Mutating a minibinder against the S-protein homolog of Brassica cretica

The target is the S-protein homolog from Brassica cretica: MNRFSCFLFAIVLCVGLGNSKLFERNLIQFRNSLGPENVLTVFFRLNEHDQGYHHLNQGQVYDLLFWDSFFSNKAYCALWQGNGRQKYHAYFLAYKTGGRHFDKKNFWDCREDGIYFTHGKEIPKLENRWIPF

The starting design is an 88-residue minibinder: NEYELFFDNPSDQFHNMTKREVSKSLAAGEKITESERELALAILRLINNIIIDRVEKDDPEIAKKLRKKKEKKYSKMKSYLDEVAKNQ

The predicted pose of the binder on its target:
Amino acid sequence: MNRFSCFLFAIVLCVGLGNSKLFERNLIQFRNSLGPENVLTVFFRLNEHDQGYHHLNQGQVYDLLFWDSFFSNKAYCALWQGNGRQKYHAYFLAYKTGGRHFDKKNFWDCREDGIYFTHGKEIPKLENRWIPF
Amino acid sequence: NEYELFFDNPSDQFHNMTKREVSKSLAAGEKITESERELALAILRLINNIIIDRVEKDDPEIAKKLRKKKEKKYSKMKSYLDEVAKNQ
Repeated sequence: MNRFSCFLFAIVLCVGLGNSKLFERNLIQFRNSLGPENVLTVFFRLNEHDQGYHHLNQGQVYDLLFWDSFFSNKAYCALWQGNGRQKYHAYFLAYKTGGRHFDKKNFWDCREDGIYFTHGKEIPKLENRWIPF
Repeated sequence: NEYELFFDNPSDQFHNMTKREVSKSLAAGEKITESERELALAILRLINNIIIDRVEKDDPEIAKKLRKKKEKKYSKMKSYLDEVAKNQ
């Protein structure tokens, strides 16, 4: 079997065996659940692509929709907040294809006492802490 | 709320992977057969149909726009494979 036939056969197998997660759209959401007038700034990088800086007012969300496909996806985020003298930041892996803790809908709820993660209908868990700077 | 769509969907990825693998095979001195070209187009059509069906369940208007976009991409891939056959 030549190279191109091997490639086509591999794709047929992937489509036949793995289509429940292939061809689905995934969500990563960041929510500002901080106090009044405390703006959350989100910097997001999916694989090698920066998505810029996004500023969320209290109660606002930033939704990231993307396809899982034939390649792994990794998403890192950097977060900043603080409406007084003390400022805070955090940096962490927000999504990874095939990671045990991630699913189709991945919610990062940013609260005063920390950054909570939920997927699906599970109870939110404190996953990351704010770092003063 | 803000929404962003990232990356080409699976059919766009398959199209790009196909171009890369064709280039590798040609560089290795192999020819791309008519049966292989027909199978590649059939796979692209299958991927496109699955994607459109999933989107149609959620939003039929987006699915209609996606169908038009995918027909153009199918034609582009066919033209590419026809050119490969002509030049190999």

All structures and outcomes here are computed predictions, and none has been tested by experiment.

1. How does the E36Q variant compare with the starting design in predicted affinity? It matches it closely. On the binder's second helix, glutamate and glutamine both hydrogen-bond to target N2 and S5 and rest against target F4, so the negative charge appears dispensable. The starting design remains the current lead, which only an improvement replaces.

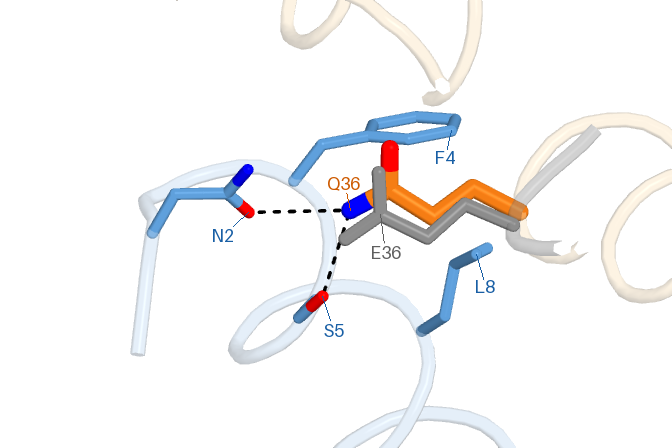
E36Q, with the old side chain in gray, the new one in orange, and target N2, F4, S5 and L8 in blue. These views use one predicted model apiece and draw its polar contacts as dashes; the text follows the consensus of the predictions, so the two can differ.

2. Is it correct to say that Y3F outperforms the current lead in predicted binding? No, performance is on par. This first-helix tyrosine lies against target D63, while phenylalanine only grazes target D63 and L65, suggesting that the hydroxyl adds little.

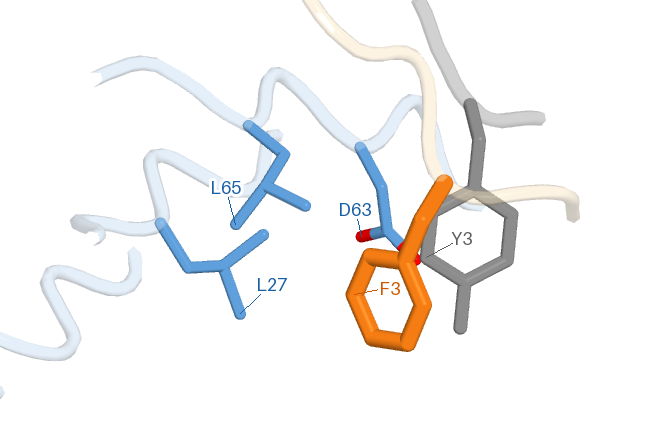
Y3F beside target L27, D63 and L65.

3. Is E30T a predicted improvement over the current lead? No, it is about level. Threonine keeps this loop position against target N2 but drops the hydrogen bond to the backbone of target R3. Binder S25 also loses its bond to the backbone of target F4, and neither bond seems essential.

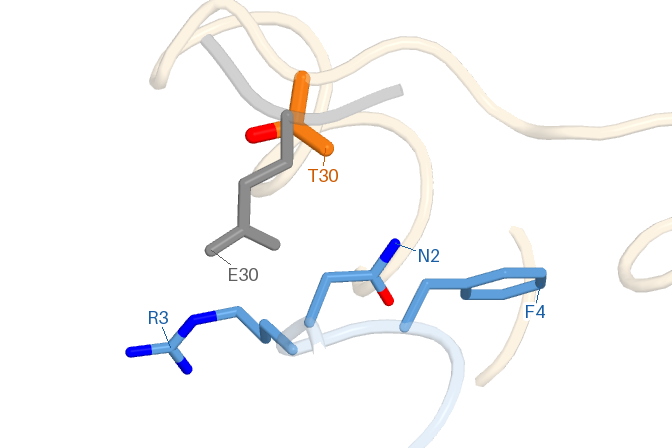
E30T with target N2, R3 and F4.

4. Does V22I weaken or strengthen the binder's modelled grip? Neither, the grip is essentially unchanged. Valine and isoleucine both meet target F4 from the first helix, and the extra carbon finds no new partner. Binder Q13 settles against target S69, with no evident benefit.

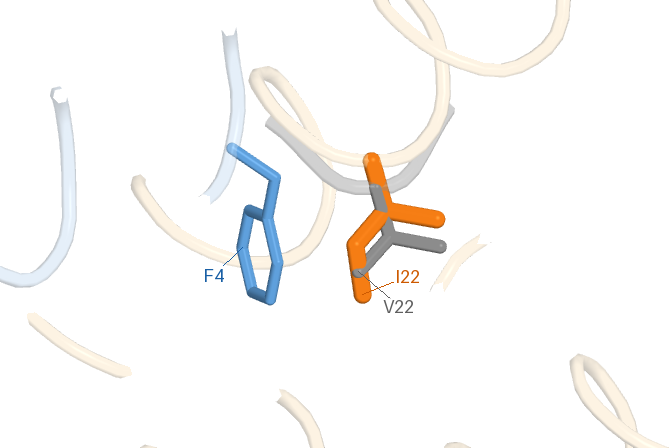
V22I next to target F4.

5. True or false: F6L is expected to favor binding relative to the current lead? False; predicted binding is unaffected. The first-helix phenylalanine touches target L46, Q51 and F66, whereas leucine merely brushes Q51, and binder E30 slips off target N2. The aromatic packing apparently counts for little in this pose.

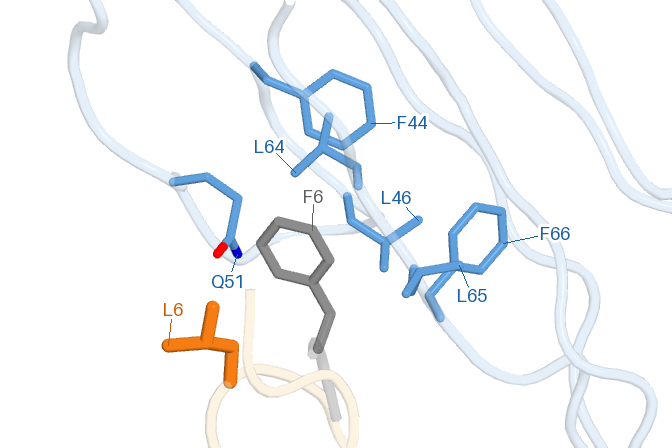
F6L among target F44, L46, Q51, L64, L65 and F66.

6. How does F6T compare with the current lead in predicted affinity? The two are much alike. The small, polar threonine gives up the ring's contacts and only skims target R25, L65 and W67. Binder F7 gains contact with target Q51 and binder Q13 with target F70, which may compensate.

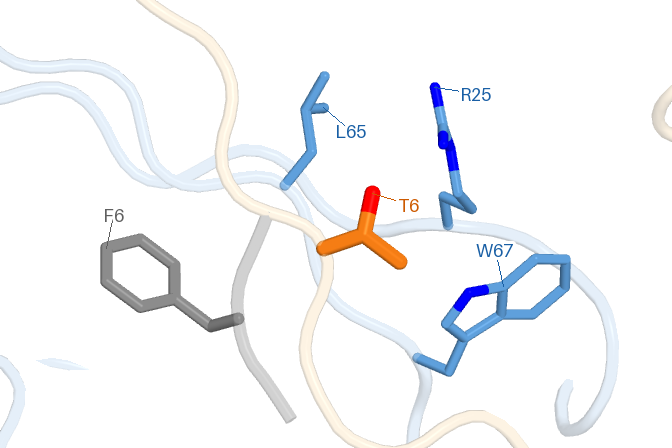
F6T near target R25, L65 and W67, with the old binder overlaid on the new pose.

7. Is it correct that E4F beats the current lead in modelled binding? No, they perform similarly. The first-helix glutamate hydrogen-bonds to target H54 and Y62, and its backbone pairs with that of target D63. Phenylalanine retains only the packing against Y62, and the contacts do not explain why this is tolerated.

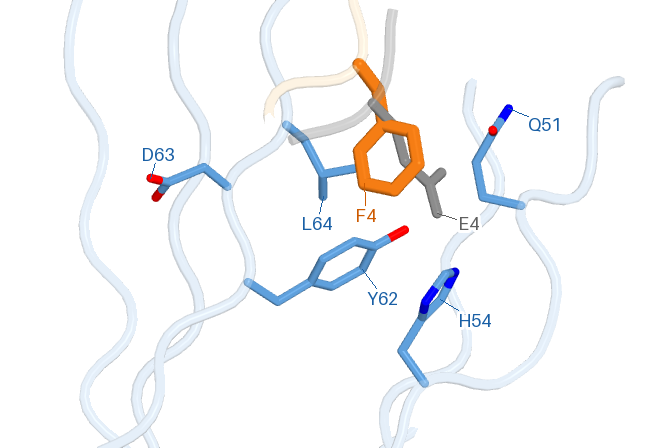
E4F with target Q51, H54, Y62, D63 and L64.

8. Is V55I an improvement in predicted binding? No, it is on par. The second-helix valine touches target W67, but isoleucine finds no lasting partner, and binder I51 also leaves W67. Binder Q13 trades its hydrogen bond with target S69 for one with the backbone of target D68. This hold on W67 seems expendable.

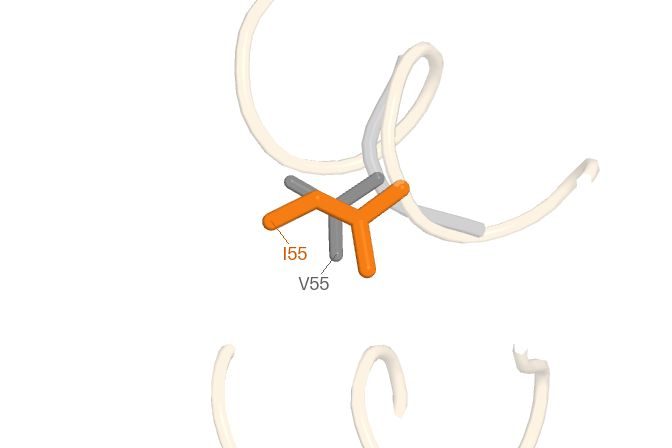
V55I, with the old binder overlaid on the new pose and no target residue near enough to draw.

9. Does Y3R loosen or tighten the predicted grip? Neither, it stays about the same. Arginine keeps the tyrosine's contact with target D63 and reaches target L65. Despite their opposite charges, it forms no salt bridge with D63, which may be why nothing is gained.

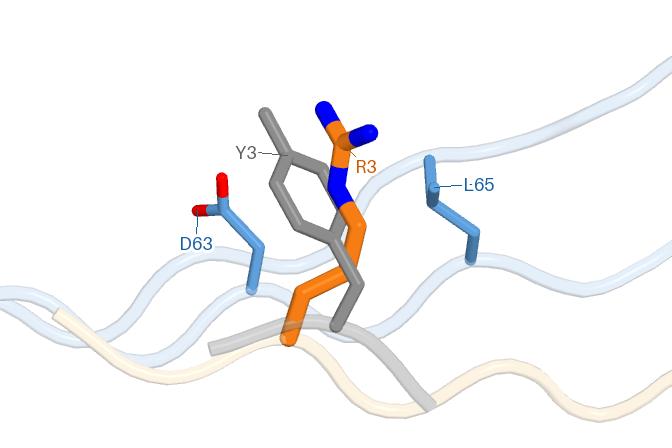
Y3R beside target D63 and L65.

10. True or false: F6Y would favor binding in the model? False; it makes no real difference. With a hydroxyl added, the ring lies against target L65 instead of L46, Q51 and F66. As with leucine and threonine, this pose seems indifferent to the contacts that position 6 makes.

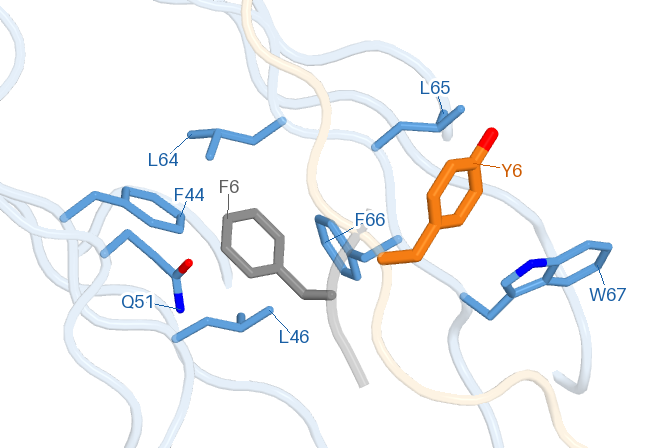
F6Y among target L46, Q51, L65, F66 and W67.

11. How does E2D measure up to the current lead in computed affinity? It is a close match. Near the start of the first helix, either acidic residue makes only glancing contact with target V61, Y62 and D63, so shortening the side chain probably has little to disturb.

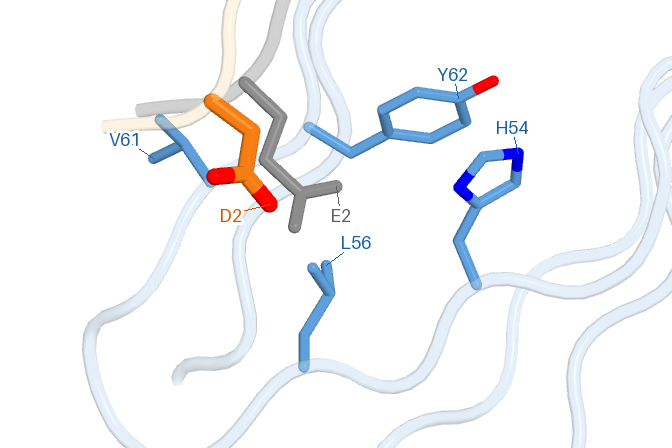
E2D near target H54, L56, V61 and Y62.

12. Is it correct to say that P10N outperforms the current lead in predicted binding? Yes, by a wide margin, and it becomes the current lead. In the first helix, proline sits against target F23, W67 and S69. Asparagine lies against target S69 and F70 and hydrogen-bonds to the F70 backbone. The pose shifts: binder E2 forms a salt bridge with target R25, and binder Y3 meets target W67 as binder N9 leaves it. Proline cannot donate a hydrogen bond and strains helices, so the gain may come from the new bond, a relaxed helix, the new pose, or all of these.

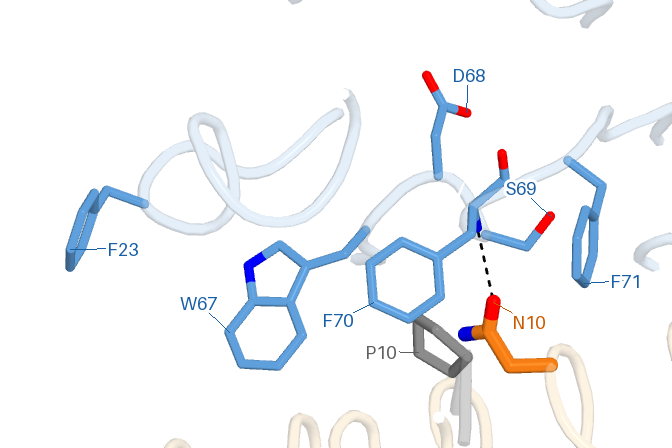
P10N with target F23, W67, D68, S69, F70 and F71.

13. Is N10A an improvement over the current lead, which now carries P10N? No, it is a predicted step backward. Alanine loses the bond to the target F70 backbone and scarcely reaches target S69, F70 and F71. Since alanine suits helices well, this suggests that asparagine contributes more than the removal of proline.

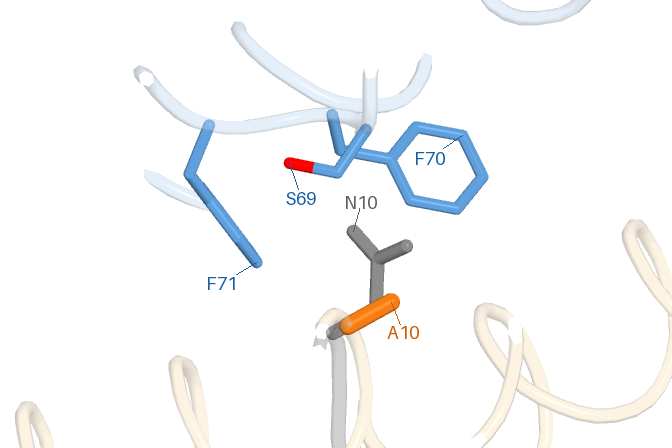
N10A beside target S69, F70 and F71.

14. Does Q13Y weaken or strengthen the modelled grip? It weakens it. The first-helix glutamine hydrogen-bonds to target S69 and the backbone of target S72 while touching target F71. Tyrosine keeps only the F71 contact, so a ring seems a poor substitute for polar bonds to this loop.

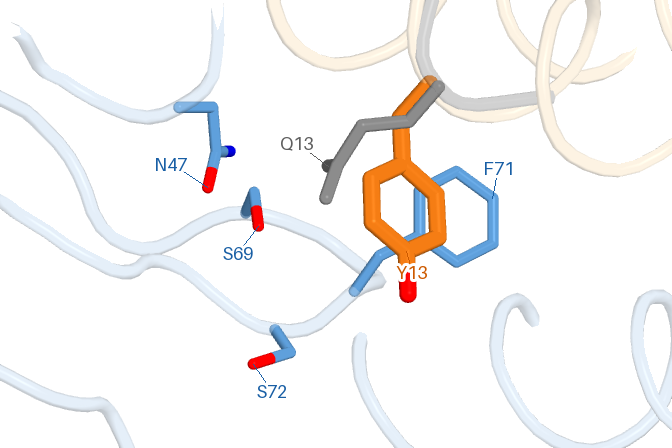
Q13Y with target N47, S69, F71 and S72.

15. True or false: E36N is predicted to favor binding? False; it leaves predicted binding much as it is. The shorter asparagine still bonds to target N2 and S5 and touches target F4. As with glutamine, a neutral hydrogen-bonding group appears sufficient.

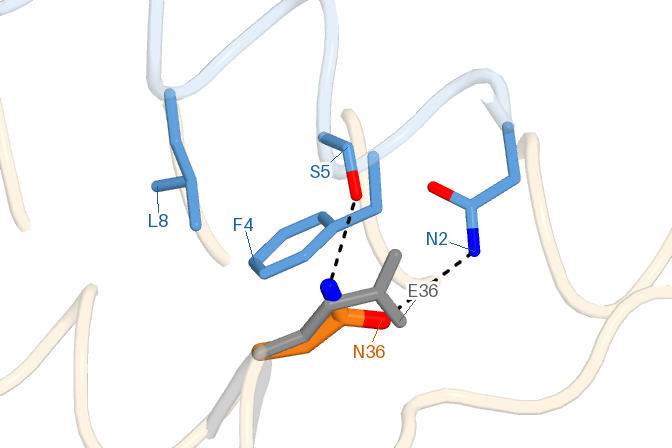
E36N near target N2, F4, S5 and L8.

16. How does F6K compare with the current lead in expected affinity? It falls far short. In the shifted pose, binder F6 rests on target W67 and D68. Lysine keeps the W67 contact but brings a positive charge close to target R25. Binder E2 loses its salt bridge to R25, and binder Y3 leaves W67. Charge repulsion plausibly unsettles this whole patch.

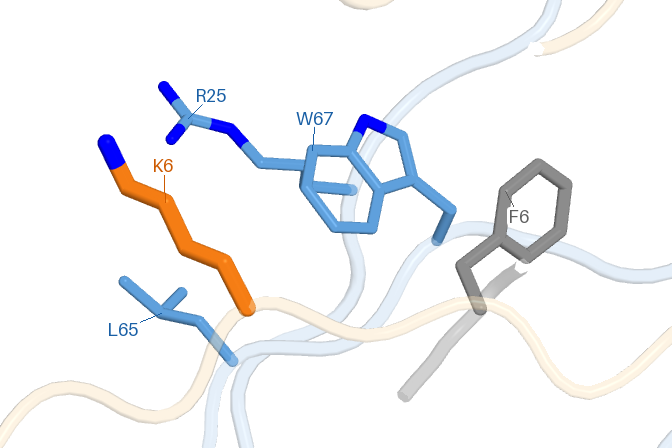
F6K near target R25, L65 and W67, with the old binder overlaid on the new pose.

17. Is it correct that F6A beats the current lead in modelled binding? Yes, and it becomes the current lead, with P10N retained. Alanine still touches target W67, though no longer D68. Binder N10 gains a hydrogen bond to target S69, binder L46 meets target V15, and binder R54 meets target W67. A small, uncharged side chain may let its neighbors settle closer. The S69 bond also appears with F6K, so it does not ensure a gain.

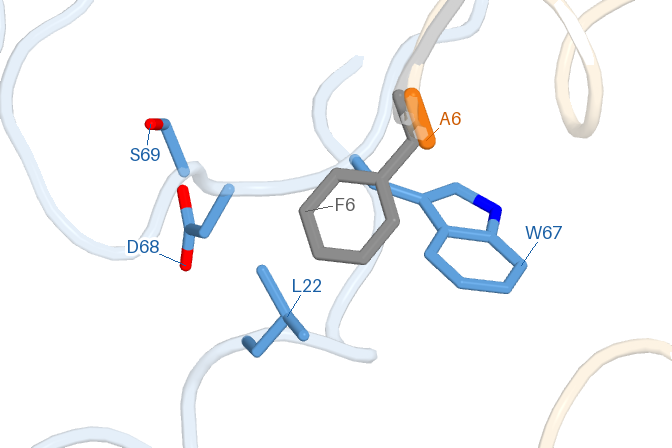
F6A with target L22, W67, D68 and S69.

18. Is N9W an improvement over the current lead in predicted binding? No, it is a large step backward. The first-helix asparagine hydrogen-bonds to target N47 and N73 and touches target H49. Tryptophan spreads over target L46, N47, H49 and F66 and bonds to the L46 backbone, but the original hydrogen bonds vanish and binder L5 parts from target H49. Broader packing apparently cannot replace that compact polar fit.

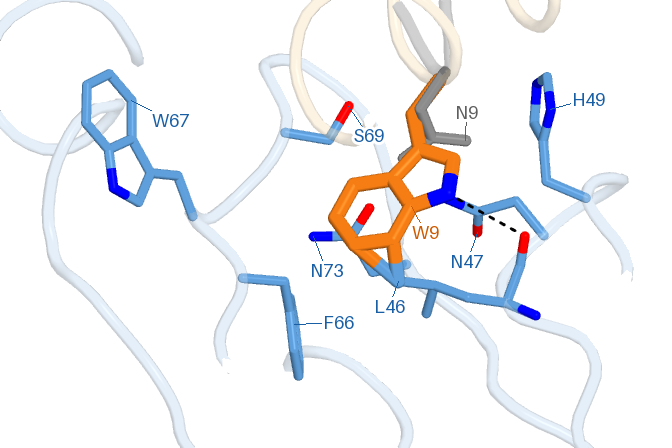
N9W among target L46, N47, H49, F66 and N73.

The best design overall carries P10N and F6A and is predicted to bind far better than the starting design: NEYELAFDNNSDQFHNMTKREVSKSLAAGEKITESERELALAILRLINNIIIDRVEKDDPEIAKKLRKKKEKKYSKMKSYLDEVAKNQ

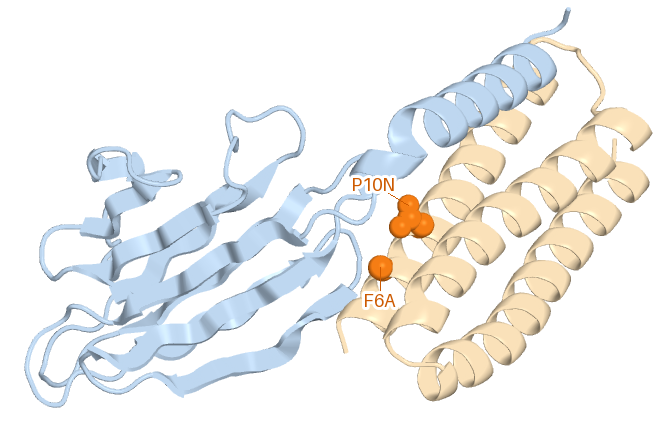
The final complex, with the target in pale blue, the binder in pale orange, and the side chains changed by F6A and P10N as orange spheres.

What does this target want from a binder? The predictions favor amide side chains along the first helix: binder N9 for target N47 and N73, binder N10 for target S69 and the F70 backbone, and binder Q13 for target S69 and the S72 backbone. In this pose they also favor a small, uncharged residue at position 6 against target W67, with binder E2 and Y3 engaging target R25.

Hydrophobic packing supplies much of the remaining modelled interface, though it is largely untested by mutation. Binder F14, M17, V22, I32, L39, I43 and L46 cover the target's helix from F4 to V15, while binder I47, I50 and I51 gather around target F70. Binder position 36 accepts glutamate, glutamine or asparagine alike. The predictions disfavor proline or alanine at binder position 10, lysine at position 6, and large aromatic rings in place of the amides at positions 9 and 13.